Side-chain swaps in a minibinder against a RelE/ParE family toxin

The target is a type II toxin-antitoxin system RelE/ParE family toxin from Thermaceae.

Target sequence: MAANYQVLLYEDAKGRSQIKSWLEELKQTNPSLYAKARWMLKELLPTIGPDLKEPWAKHIEGPVWELRHRSGIRIYYWRQEKTVFVAAAGEVKQRDKADRELIDYALRAYTELNSED

Starting binder sequence: SKELQRNLNNLKDDIEYYFEELDKLDAKYGKGSRPYIRLKKVYDKTLAKFAVAFFAVQAAVAAQ

Folding the sequences together gives this model.
Amino acid sequence: MAANYQVLLYEDAKGRSQIKSWLEELKQTNPSLYAKARWMLKELLPTIGPDLKEPWAKHIEGPVWELRHRSGIRIYYWRQEKTVFVAAAGEVKQRDKADRELIDYALRAYTELNSED
Amino acid sequence: SKELQRNLNNLKDDIEYYFEELDKLDAKYGKGSRPYIRLKKVYDKTLAKFAVAFFAVQAAVAAQ
Repeated sequence: MAANYQVLLYEDAKGRSQIKSWLEELKQTNPSLYAKARWMLKELLPTIGPDLKEPWAKHIEGPVWELRHRSGIRIYYWRQEKTVFVAAAGEVKQRDKADRELIDYALRAYTELNSED
Repeated sequence: SKELQRNLNNLKDDIEYYFEELDKLDAKYGKGSRPYIRLKKVYDKTLAKFAVAFFAVQAAVAAQ
């Protein structure tokens, strides 16, 4: 399947990445959820892109969107360029409330990536 | 639109399952193996159907 969009995983200037660390943790602790998160990042978002709306994706704040799965997976991302998304944070939630800390992390990540000068 | 939503959900379940099975086949036999290549073809076809079904549901919801 030809993907229409590229999805990159955020790293800060020191190489730290919540999304990458979270995926590694999932791989070790829950391989099935890991496979679902991988599918969301490598197939769903690259294939559908900005046309994702509720219930699949929800606008949260500023440039930040939340990719949603019924398993409780939530992935925070933004559109960096016409054909490029960046995913900054992920979690598995037991409840429907968005995680303020991860939203704030994604907003800071966006600012840092787009702040040159 | 109940029919459309059911079709979309069935396709989603199928592609998530196939995606996980492709990972297992890759780990065991490699991406060049016959079992991987055969399932990959099924997966790609199903993913295309999923994309069509996704937009069909989205259009039906927007019409309400």

All structures and outcomes described here are computational predictions rather than measurements.

1. We begin with F19L, which is predicted to hurt binding. Phe19, in the binder's first helix, lies against the target's Arg38, Trp39 and Glu43, whereas the leucine variant cannot be placed reliably. A broad aromatic ring probably covers this helical surface better than a smaller, branched side chain. The starting sequence remains the working design.

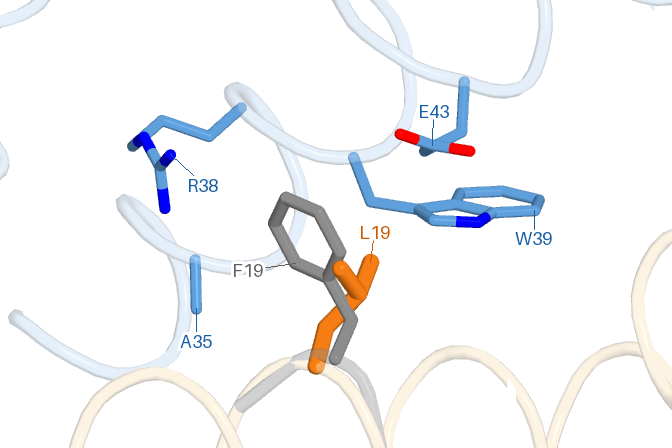
F19L overlaid on the earlier pose, with the old side chain in gray, the new in orange, and target residues Ala35, Arg38, Trp39 and Glu43 in blue. These views use one predicted model apiece and draw its polar contacts as dashes; the text counts only contacts that most of the models share.

2. For F19A+E20M, the computed consequence is a loss in binding. Alanine removes the same ring, and methionine replaces the neighbouring glutamate that touches target Ala35. No dependable pose emerges. Losing the ring is a plausible cause, although the swaps are not separated, and neither is kept.

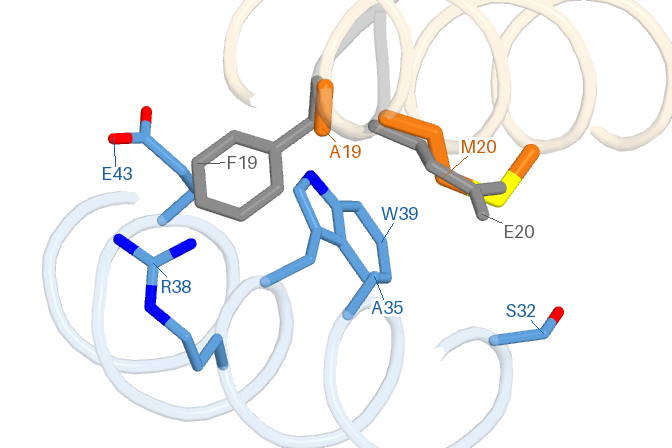
F19A+E20M overlaid on the earlier pose, beside target Ala35, Arg38, Trp39 and Glu43.

3. Given K12Q, the binder is expected to bind far better. Lys12, in the first helix, rests on target Trp56 but holds its positive charge near target Arg70. Neutral glutamine packs against both, suggesting that the swap relieves repulsion. Binder Tyr43 also gains a hydrogen bond to target Trp39. This variant becomes the working design.

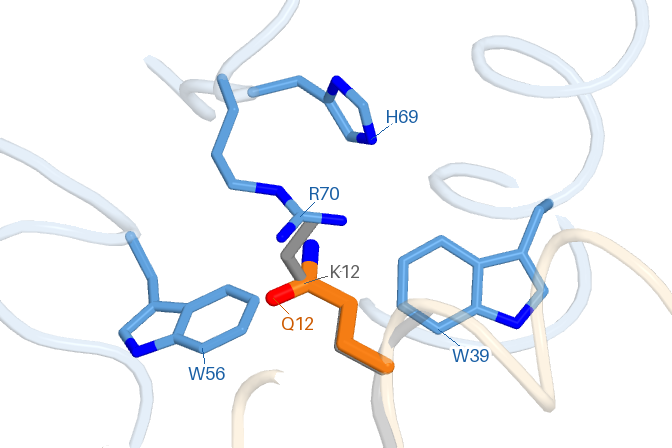
K12Q among target Trp39, Trp56, His69 and Arg70.

4. If we introduce D23I+F54S, predicted binding is far looser. Binder Asp23 forms a salt bridge with target Arg38, while Phe54, in the second helix, meets target Ile48, Asp51, Leu52 and Trp56. Isoleucine cannot pair with a charge, and small, polar serine seems ill suited to a largely hydrophobic patch. The variant has no trustworthy pose to show which matters more, and it is discarded.

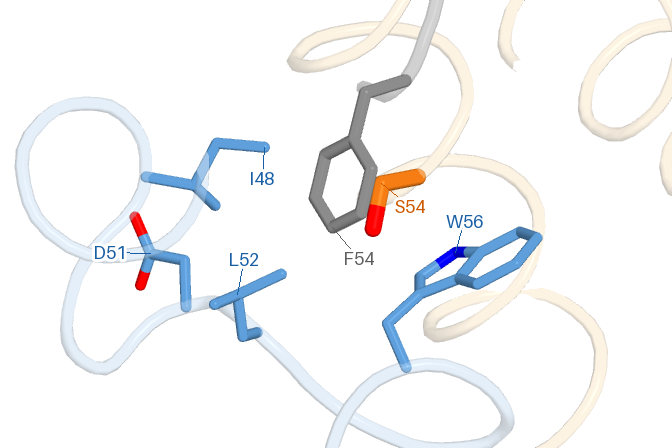
F54S facing target Ile48, Asp51, Leu52 and Trp56.

5. The E16L variant is predicted to lose much affinity. From the first helix, Glu16 forms a salt bridge with target Lys36, hydrogen-bonds to target His69, and packs against that histidine and target Trp39. Leucine can make neither polar bond, which may explain why the complex has no convincing arrangement. Glutamate stays.

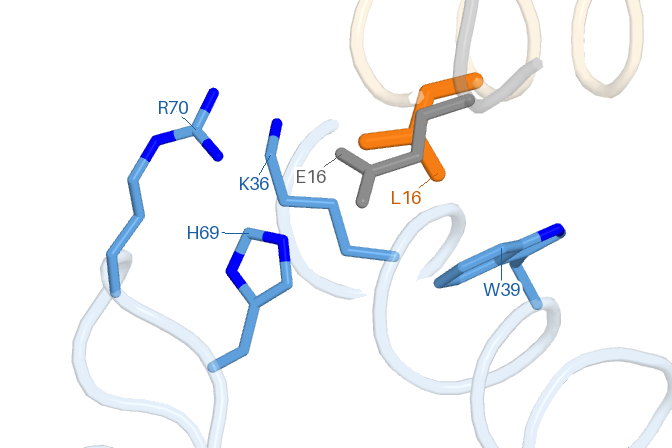
E16L near target Lys36, Trp39, His69 and Arg70.

6. Consider I15L+L47F, which is modelled to help binding. Binder Leu15 sits on target Trp39, as isoleucine does. In the second helix, Leu47 only grazes the target, whereas the larger Phe47 settles against target Glu43 and Thr47. Among other shifts, binder Gln12 trades target Arg70 for Trp39, and binder Asn9 and Gln58 reach target Arg70 and Lys53, respectively. Fuller packing may underlie the gain, but neither swap can be credited alone. Both enter the working design.

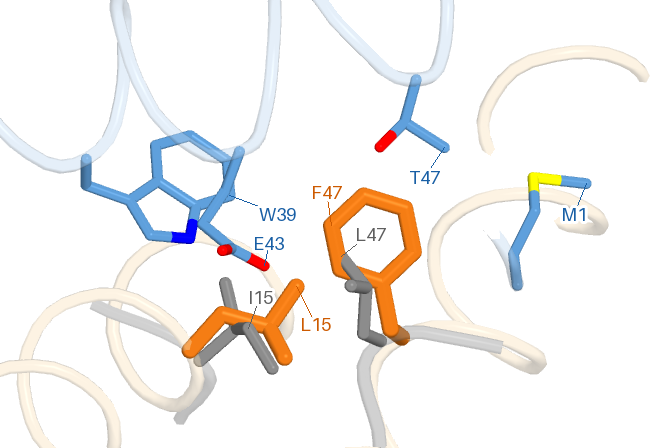
I15L+L47F with target Met1, Trp39, Glu43 and Thr47.

7. For L8A+F54V, the computed consequence is a large gain in binding. Ala8, in the first helix, retains leucine's contact with target Trp56. Binder Val54 keeps target Ile48 and Trp56 but gives up Asp51 and Leu52. Meanwhile, binder Gln12 gains a hydrogen bond to target Trp56, binder Glu20 a salt bridge to target Arg38, and binder Phe47 a contact with target Ile48. Smaller side chains that remain nonpolar may let the helices seat more comfortably. The pair is carried forward.

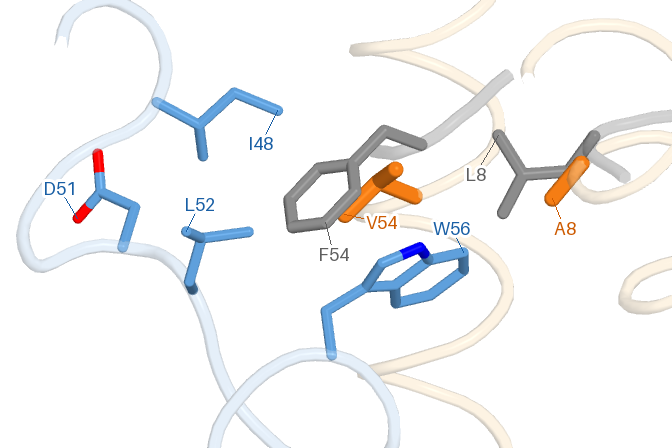
L8A+F54V with target Ile48, Asp51, Leu52 and Trp56.

8. Given F55A+Q58N, the binder is expected to bind much as before. Late in the second helix, Ala55 loses phenylalanine's contacts with target Ile48 and Asp51. Binder Gln58 hydrogen-bonds to the target backbone at Asp51 and Lys53; the shorter asparagine bonds only to Asp51 and packs only against Lys53. The lost contacts appear dispensable, but the working design is unchanged.

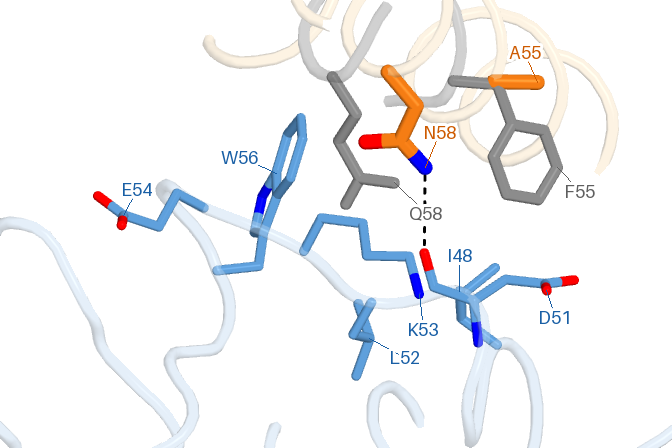
F55A+Q58N beside target Ile48, Asp51, Leu52, Lys53 and Trp56.

9. If we introduce E16W+Y43L, modelled binding is much looser. Binder Trp16 lies against target Ala35, Lys36 and Trp39 but lacks glutamate's salt bridge and hydrogen bond. In the second helix, Leu43 merely brushes target Glu43, losing tyrosine's hydrogen bonds to that residue and to target Trp39. Hydrophobic contact apparently fails to replace polar bonding at one or both sites, and the pair is dropped.

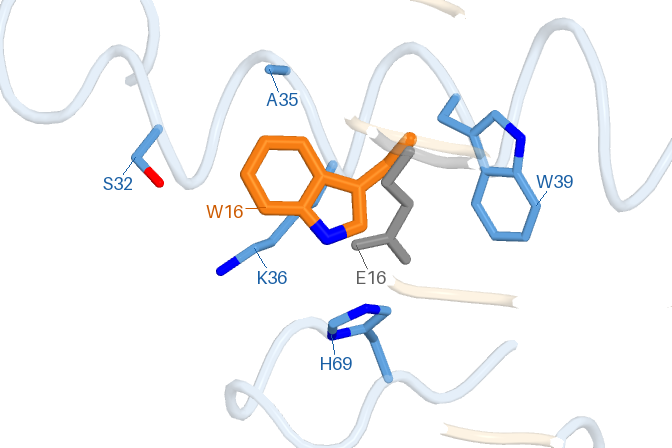
E16W near target Ala35, Lys36, Trp39 and His69.

10. The L15M+Q58R variant is predicted to lose affinity. Binder Met15 still touches target Trp39. Binder Arg58 gains a salt bridge with target Asp51, but loses glutamine's backbone bond to target Lys53 and its packing against target Leu52 and Trp56. Binder Phe19 also parts from target Lys42. The new charge pair seems not to offset the other changes, though either swap could be responsible. Neither is retained.

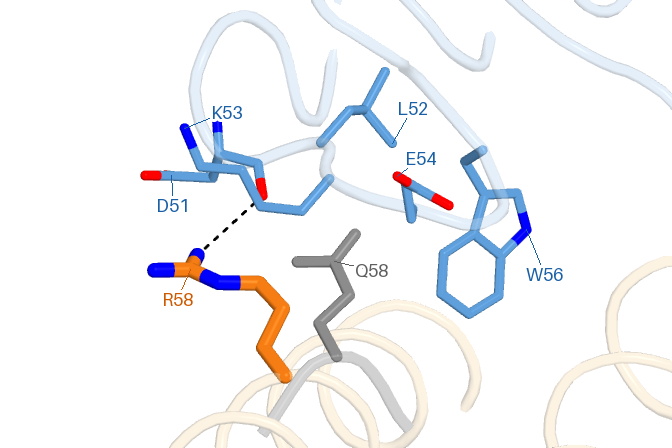
Q58R beside target Asp51, Leu52, Lys53, Glu54 and Trp56.

11. We turn to L15F+E16L, which is predicted to hurt binding severely. Binder Phe15 preserves the contact with target Trp39. Binder Leu16 rests against target Lys36 and Trp39, but without the salt bridge or the bond to target His69. Since E16L alone also causes a large predicted loss, it is the likelier cause. The working design stands.

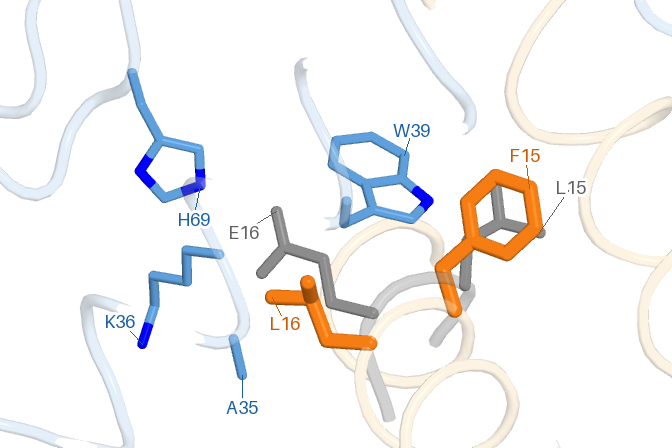
L15F+E16L with target Ala35, Lys36, Trp39 and His69.

12. For D23E+A51K, the computed effect on binding is negligible. Binder Glu23 preserves aspartate's charge and its salt bridge to target Arg38, although binder Glu20 loses its own. In the second helix, Ala51 touches target Met1, whereas Lys51 meets target Ile48, presumably through its hydrocarbon stem. The swaps are not adopted.

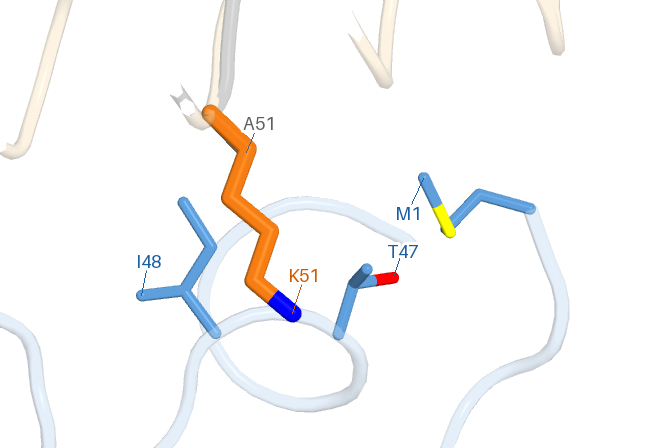
A51K near target Met1, Thr47 and Ile48.

13. Given D23Q+F47S, the binder is expected to bind about equally well. Binder Gln23 replaces the salt bridge to target Arg38 with a hydrogen bond. Binder Ser47 only skims target Met1 and Thr47, where phenylalanine covers these as well as target Glu43 and Ile48. The contacts do not explain why so much lost packing costs so little. The working design is kept.

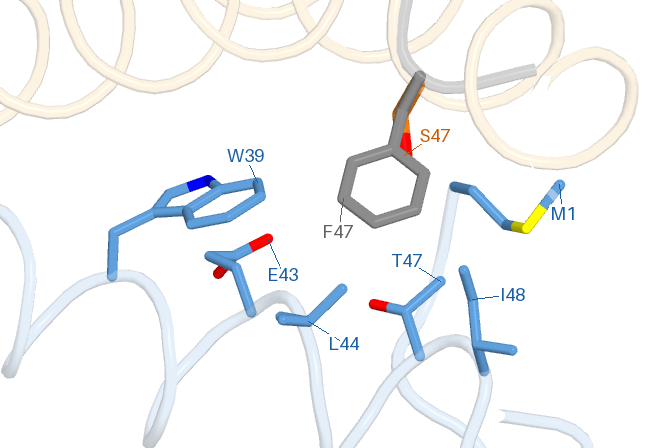
F47S facing target Met1, Glu43, Thr47 and Ile48.

14. If we introduce E20I, predicted binding holds steady. Binder Ile20 keeps the contact with target Ala35 but cannot form glutamate's salt bridge to target Arg38. That bridge may add little because binder Asp23 already pairs with the same arginine. The swap is not carried forward.

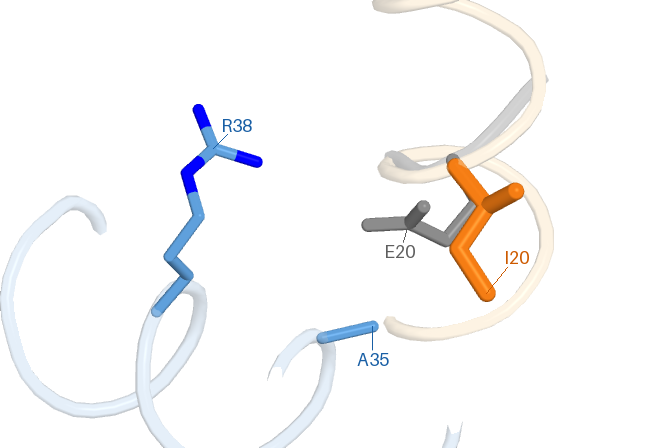
E20I beside target Ala35 and Arg38.

15. The E20Y+Y43R variant is predicted to roughly match the working design's affinity. Binder Tyr20 gives up the contacts with target Ala35 and Arg38. Binder Arg43 exchanges tyrosine's hydrogen bonds for a salt bridge with target Glu43, suggesting that either kind of polar partner suits this acid. Neither swap is taken up.

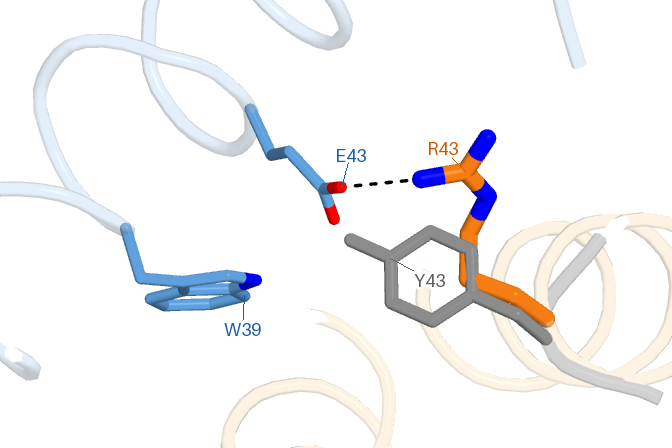
Y43R beside target Trp39 and Glu43.

16. Consider F55L, which leaves modelled binding essentially unchanged. Binder Leu55 makes no lasting contact, whereas phenylalanine reaches target Ile48 and Asp51. As with alanine in variant 8, this suggests that the ring contributes little. The working design stays as it is.

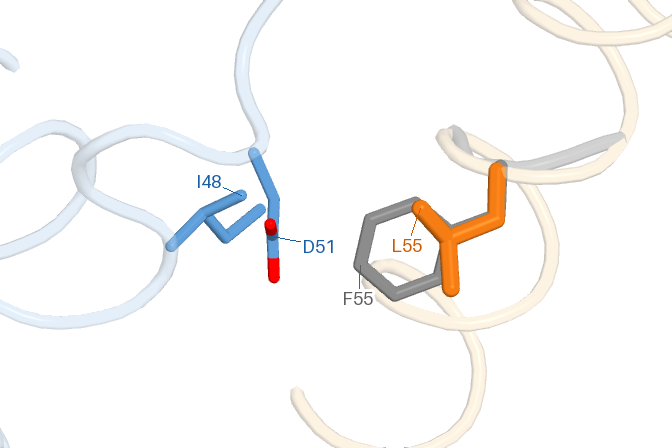
F55L near target Ile48 and Asp51.

The best design overall is variant 7, which carries L8A+K12Q+I15L+L47F+F54V. It is predicted to bind far better than the starting sequence, and its interface is modelled with confidence.

Final binder sequence: SKELQRNANNLQDDLEYYFEELDKLDAKYGKGSRPYIRLKKVYDKTFAKFAVAVFAVQAAVAAQ

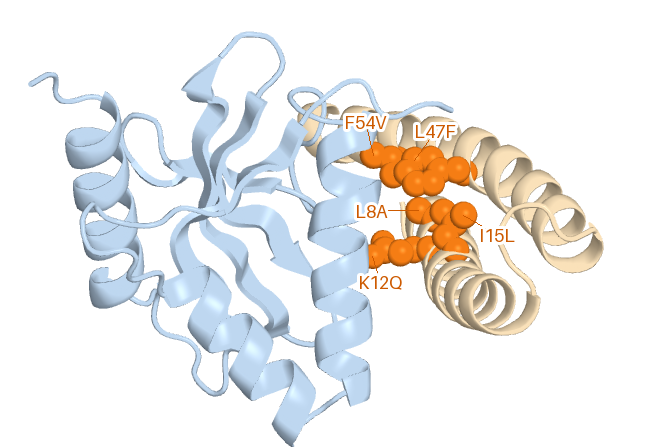
The final complex, with the target in pale blue, the binder in pale orange, and side chains that differ from the start as orange spheres.

On the binder's first helix, the predictions favor glutamate at position 16 to engage target Lys36 and His69, phenylalanine at 19 to cover target Trp39 and its neighbours, and neutral glutamine at 12, near target Arg70. Single swaps support each of these preferences. Around target Ile48 and Trp56, they favor compact nonpolar residues, with binder Ala8 and Val54 supported as a pair, alongside the untested Phe50. Binder Leu15 and Phe47 likewise help together, although the ring at 47 appears dispensable in the final design. Binder position 43 seems to suit a polar partner for target Glu43, while positions 20, 23, 51 and 55 tolerate some variety.

The same predictions argue against lysine at binder position 12, hydrophobic residues at 16 and smaller aliphatic ones at 19. Less certainly, because the evidence comes from paired swaps, they also argue against serine at 54 and arginine at 58.